The starting design is a 74-residue helical minibinder that lays its third and fourth helices across a largely hydrophobic, helical face of its target, an ArsR family transcriptional regulator from the Sinorhizobium/Ensifer group. Nothing here was measured: all structures and outcomes are computed predictions.

Target: MISALDDTLLALADPTRRRIFEVLFAGESSVAEVATAIGAEQDELSNHVVILEEAGLITRRRQGNGEFIAADPTPLEVAAEWINTNRELWAMRSQIEETGPAPASPQ

Starting design: GPDLRAVYRSLGPEARRAFREIIRDFGDPAFELAVRVAREHPDEDSLDELLIAIASLLWWADIRSGRRPPRAAQ

This is the structural model for those sequences.
């Protein structure tokens, strides 16, 4: 779905959110651990974590009095699949059609 | 379509690297997606950040699927 794809991209269109996701891609962590890993204050991350969670890129888990977050790669895989499928269709269409002002093989 | 040379010159260094990776490995649809999202969400982050996000996303997805080895040596 295009709106979910846009949400995924917009959630990752921030260097702090990409650093957060990178840490979590390597393993589940507490917010405090992520903050330490990227050199940021914990309260600085709270809005970023919400944005990532709303995009489905992370999930939360409670354990005792602690709260942990983990990467969910599903939206990434959906977006990558969309891009790969469209690349194949685009290549096929360009090969059949005489397209645009540039020749098919200007190389 | 957009003037790719002018777009490339407007990008910072990290986004230029992302742009090159996207075009090399994934082609025009990934770039067109970034441009479309930037245009449709003008109050959000720049085209630079969208290109970097797409490159990161594709790299993570490829590593997870086993289609690409980690780029740790890069």
């Amino acid at each position: 779905m295009i709106s979910a794809l846009d949400d995924t991209l917009l959630a990752l269109a921030d260097p702090t959110r990409r650093r957060i996701f990178e840490v979590l891609f390597a393993g589940e962590s507490s917010v405090a651990e992520v903050a330490t890993a990227i050199g940021a204050e914990q309260d600085e991350l709270s809005n970023h974590v919400v944005i990532l969670e709303e995009a489905g890129l992370i999930t939360r888990r409670r354990q005792g009095n602690g709260e942990f977050i983990a990467a969910d790669p599903t939206p990434l895989e959906v977006a990558a699949e969309w891009i790969n499928t469209n690349r194949e269709l685009w290549a096929m269409r360009s090969q059949i059609e005489e397209t645009g002002p540039a020749p098919a093989s200007p190389q | 379509g957009p003037d790719l040379r002018a777009v490339y010159r407007s990008l910072g260094p990290e986004a230029r690297r992302a742009f090159r990776e996207i075009i090399r490995d994934f082609g025009d649809p990934a770039f067109e997606l970034a441009v479309r999202v930037a245009r449709e969400h003008p109050d959000e982050d720049s085209l630079d950040e969208l290109l970097i996000a797409i490159a990161s996303l594709l790299w993570w997805a490829d590593i997870r699927s086993g289609r690409r080895p980690p780029r740790a040596a890069q």

On the binder's helix 3, P29 and L33 cover a patch running from target W90 to L5 and L9. A loop passes target L10 and A13, and helix 4 sets A53, L57 and W60 around target L12. Binder R36, E49 and R64 form salt bridges with target D6, R18 and E77, respectively. Each round alters the parent, meaning the best design so far.

With F26->M and L57->V applied in round 1, binding is predicted to be greatly reduced. In the parent, F26 only grazes target I83, N84 and R87, whereas L57 nestles among target L12, L76, A79 and A80. Valine is shorter and less comfortable in a helix, so it may leave that hollow underfilled. But the variant cannot be placed reliably on the target, and this round alone does not separate the two changes.

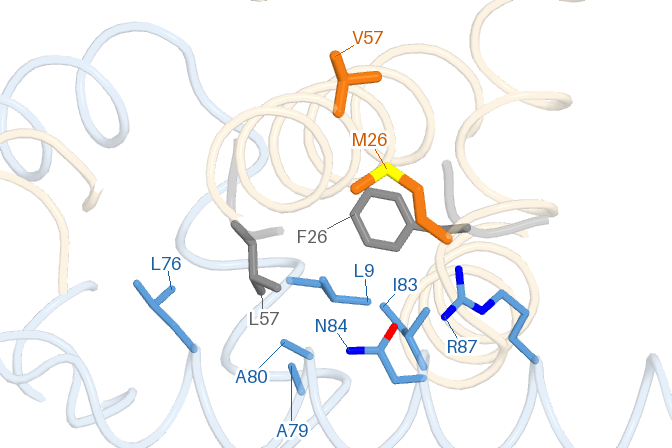
L57->V and F26->M laid onto the parent's pose, with old side chains gray, new ones orange and target residues, including L76, A80 and I83, blue. The close-ups each come from a single predicted structure, whose polar contacts are dashed; a bond that most other predictions lack is treated as absent in the text.

In round 2, the variant with D25->Q and W59->Y should bind about as well as the parent. Binder D25 makes a backbone hydrogen bond to target R87, which the glutamine merely brushes, and neither aromatic at 59 has a lasting contact with the target. Binder L57 also loses touch with target L76. These losses appear to cost little, and the parent stays.

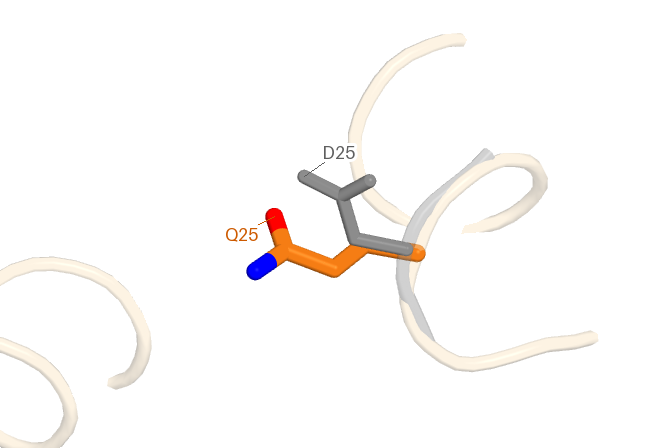
D25->Q, with no target residue near enough to be drawn.

Introduced alone in round 3, L57->K is predicted to impair binding severely. There is no trustworthy pose from which to read new contacts, but the leucine's partners, target L12, L76, A79 and A80, are all nonpolar. A lysine there would probably have to bury its charge with nothing to compensate it.

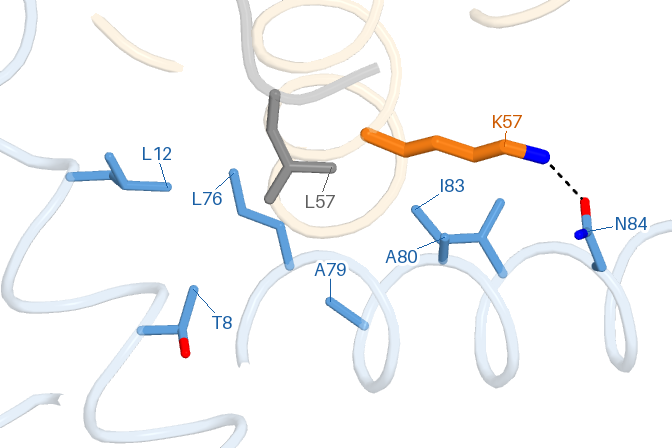
L57->K among target L12, L76, A79, A80 and I83.

With A53->L applied in round 4, modelled binding is reduced. The alanine sits against target L12; leucine reaches target L9 as well, but the binder shifts. New contacts appear, including a salt bridge from binder D62 to target R87, while binder A30, I52 and L58 come away from target I83, R18 and A80. The likely reading is that the helices approach too closely here to admit a larger side chain without disturbing other packing.

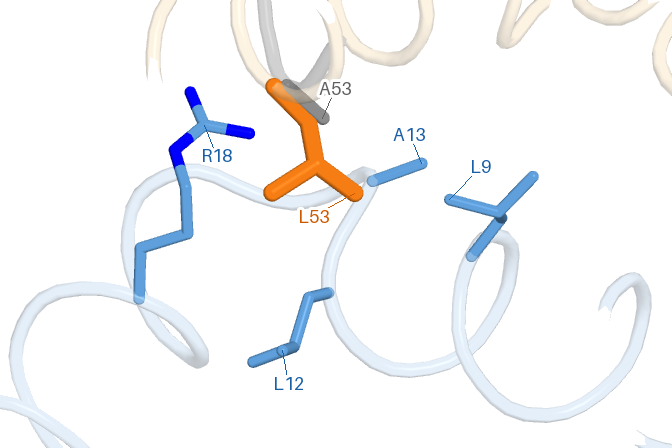
A53->L near target L9, L12, A13 and R18, with the parent laid onto the new pose.

The W60->Q variant of round 5 should bind far less tightly than the parent. The tryptophan spreads over target L12, R18, F21, E22, F25 and L76, and glutamine keeps only F25. Binder L57 also loses target A80, and binder R64 its salt bridge to target E77. A smaller polar side chain cannot replace the broad indole surface, which seems to seat this whole end of helix 4.

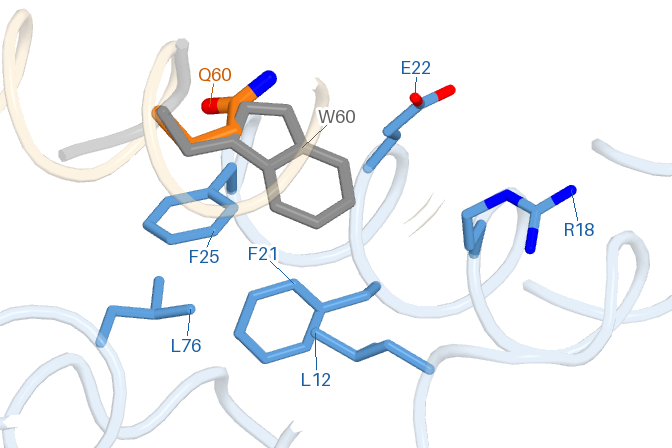
W60->Q against target L12, R18, F21, E22, F25 and L76.

Introduced together in round 6, I23->H and D45->T improve predicted binding. Position 23 has no persistent target contact before or after. In the binder's loop, D45 touches target A13 and pairs with R17, but also lies near the negative D14; threonine trades all this for packing on target L10. Meanwhile binder I22 and R24 come into contact with target R87. Relief of charge repulsion in the loop is a plausible cause, though neither change is tested alone. Both pass into the new parent.

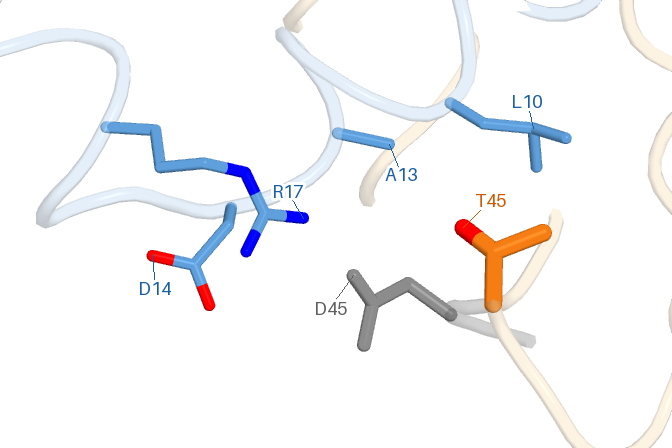
D45->T beside target L10, A13, D14 and R17.

With D28->I applied in round 7, binding is expected to be maintained. The aspartate, at the start of helix 3, rests on target W90 and forms a salt bridge with target R87. Isoleucine keeps only the W90 contact, and R87 now meets binder F26 in place of I22 and R24. Nonpolar packing may roughly repay the lost polar interactions. The change is not kept.

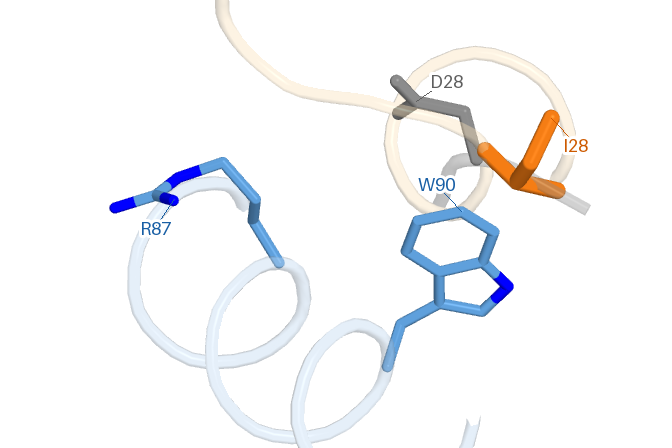
D28->I next to target R87 and W90.

Round 8's I52->D variant should bind about as well as the parent, which stays in place. Isoleucine leans on target R18, and aspartate makes a salt bridge with it instead. Arginine offers both an aliphatic stem and a charged tip, so the exchange may be nearly even. Elsewhere, binder I54 gains target I83, while binder I22 and R24 leave target R87.

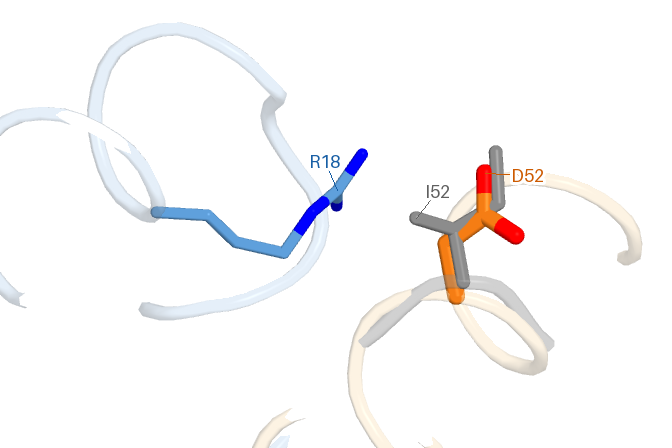
I52->D facing target R18.

When introduced in round 9, D28->P improves predicted binding and is carried forward. Like isoleucine, proline keeps target W90 and gives up the salt bridge to target R87, and binder I22 and R24 again leave that arginine. Binder F26 gains target I83. Since isoleucine brings no benefit, hydrophobicity alone is an unlikely explanation. Proline suits the first turn of a helix and may hold the backbone in a useful shape.

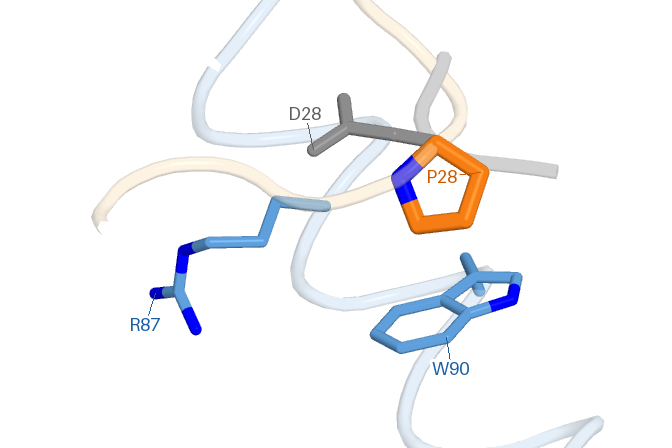
D28->P next to target R87 and W90.

With R64->A applied in round 10, computed binding is essentially maintained. Arginine lies across target F25 and P73 and pairs with E77; alanine retains only P73, while binder A61 picks up target L76. The salt bridge sits at the edge of the site, where competition from water probably limits its worth. The parent keeps R64.

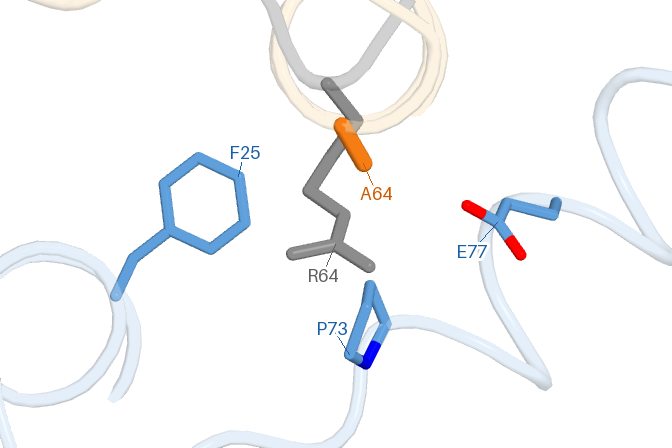
R64->A near target F25, P73 and E77.

The E49->W variant of round 11 should bind much less tightly than the parent. Both side chains touch target A13, but tryptophan cannot make the glutamate's salt bridge to target R18. The binder moves, and its P29, T45 and L57 lose target W90, L10 and A80. With damage spread across the interface, the added bulk could matter as much as the missing charge.

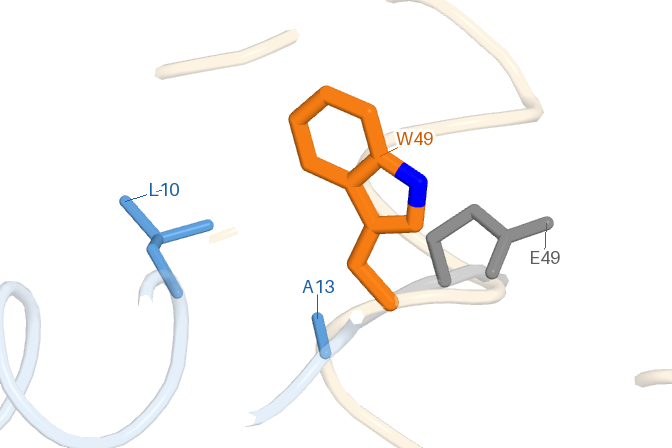
E49->W near target L10 and A13, with the parent laid onto the new pose.

Introduced together in round 12, P28->L and V37->K sharply impair predicted binding. Leucine 28 leaves target W90 for P103, near the target's C terminus. Lysine 37 abandons the valine's packing on target L10 and pairs with target D6, which loses its salt bridge to binder R36. Binder P29 and L33 also lose target N86 and L9, although binder L57 gains target L12. The new ion pair thus seems only to replace an old one while packing suffers, but either change could be responsible.

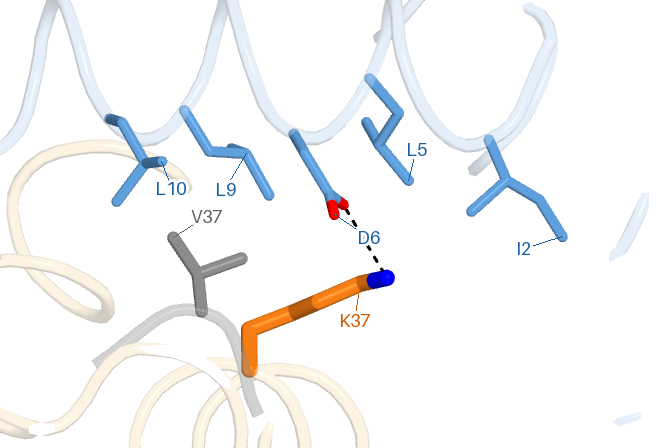
V37->K among target L5, D6, L9 and L10.

With I63->V applied in round 13, binding is expected to be maintained. Both side chains rest on target F25, so the extra carbon of isoleucine apparently adds little. The parent is unchanged.

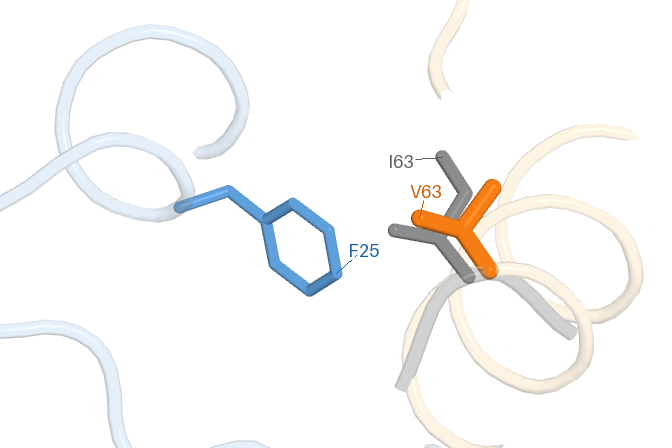
I63->V beside target F25.

Round 14 brings A53->L into the current parent, and this variant should bind far less tightly. Leucine adds target L9 to the alanine's contacts with L12 and A13, but binder L50 and I54 lose their own hold on L9, and binder I52 leaves target R18. The salt bridge from binder D62 to target R87 appears again without rescuing it. In both backgrounds, the larger residue seems to gain contact at its neighbours' expense.

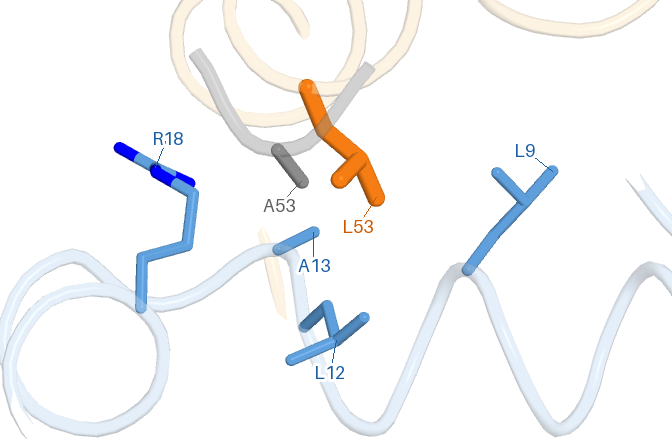
A53->L among target L9, L12, A13 and R18.

Introduced together in round 15, L33->F and R64->G impair modelled binding. Phenylalanine keeps the leucine's contacts with target L5, L9 and W82 but loses I83. Glycine gives up target P73 and E77 and scarcely reaches F25. Because alanine is tolerated at 64, the missing salt bridge is probably not the whole story. Glycine may loosen the helix, or phenylalanine may fit less well, and the pair leaves that open.

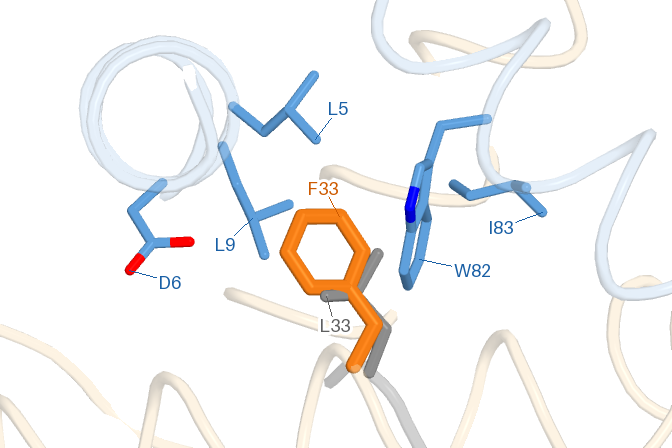
L33->F among target L5, D6, L9, W82 and I83.

With L33->W and R36->Y applied in round 16, predicted binding is maintained. Tryptophan keeps all the leucine's partners and adds a hydrogen bond to target D6, while tyrosine loses the arginine's salt bridge and only skims D6. Binder V37 gains target D6 and L9, and binder E40 no longer sits near the like charge of D6. Gains and losses may cancel, but position 33 evidently can hold a large ring in this setting. Neither change is kept.

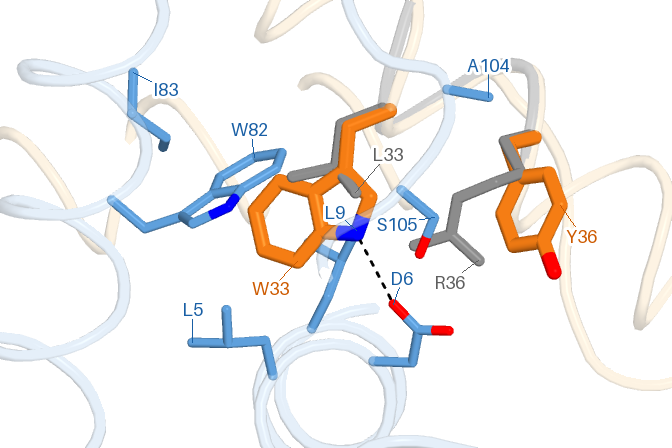
L33->W and R36->Y near target L5, D6, L9, W82 and I83.

The F31->L variant of round 17 should bind more tightly than the parent, and replaces it. Neither residue at 31 makes a sustained contact with the target, so direct contacts do not explain the gain. Binder L57 does recover its packing on target L12 and L76, which hints that a change within the binder lets helix 4 settle better.

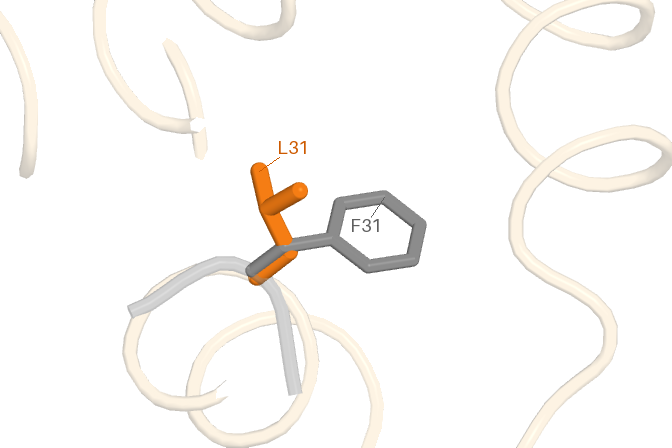
F31->L, with no target residue near enough to be drawn.

Introduced alone in round 18, F26->M has no appreciable effect on predicted binding and is not kept. Phenylalanine touches target I83 and R87, whereas methionine lies against W82, I83 and N86. Binder H23 and R24 gain backbone hydrogen bonds to target W90, and binder D25 pairs with target R87, but binder P29 and A30 lose their packing. This apparently even trade points to L57->V as the likelier cause of the loss in round 1, although the parents differ.

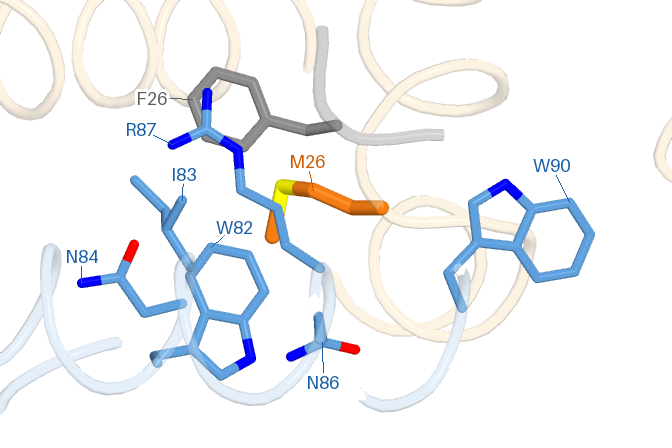
F26->M near target W82, I83, N86, R87 and W90.

The best design overall is that of round 17, carrying I23->H, D28->P, F31->L and D45->T. It is predicted to bind far better than the start, and its interface is modelled with confidence.

Final design: GPDLRAVYRSLGPEARRAFREIHRDFGPPALELAVRVAREHPDETSLDELLIAIASLLWWADIRSGRRPPRAAQ

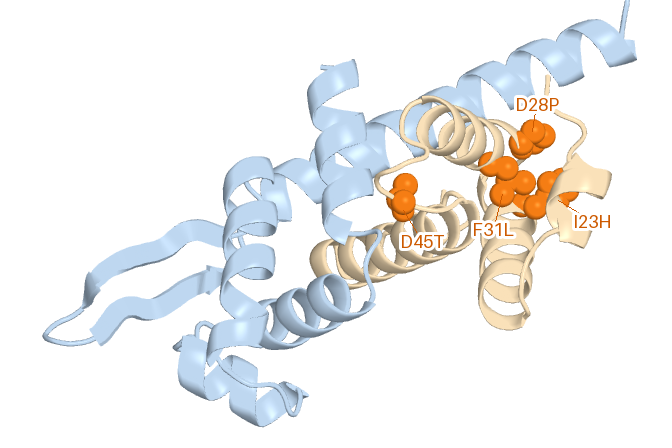
The final complex, with the target pale blue, the binder pale orange and side chains that differ from the start as orange spheres.

Against this target, the predictions favor a closely fitted hydrophobic face on the binder's helix 4: a small residue at 53 against target L12, leucine at 57 in the hollow by target L76, A79 and A80, and tryptophan at 60 over target F21 and F25. On helix 3 they favor proline at 28 beside target W90, and a hydrophobic residue at 33 that spans target L5 to I83. Glutamate at 49, facing target R18, is preferred to tryptophan. Valine at 37 and threonine at 45 both cover target L10, though the evidence for them comes from paired changes. Leucine at 31 shows that positions outside the contact surface deserve attention too.

Binder positions 52, 63 and 64 tolerate the single changes tried, and a salt bridge gained or lost is by itself a poor guide to the outcome. What the predictions disfavor is bulk at 53, a large uncharged ring at 49, a charge or probably a shorter side chain at 57, and a smaller polar residue in place of the tryptophan at 60.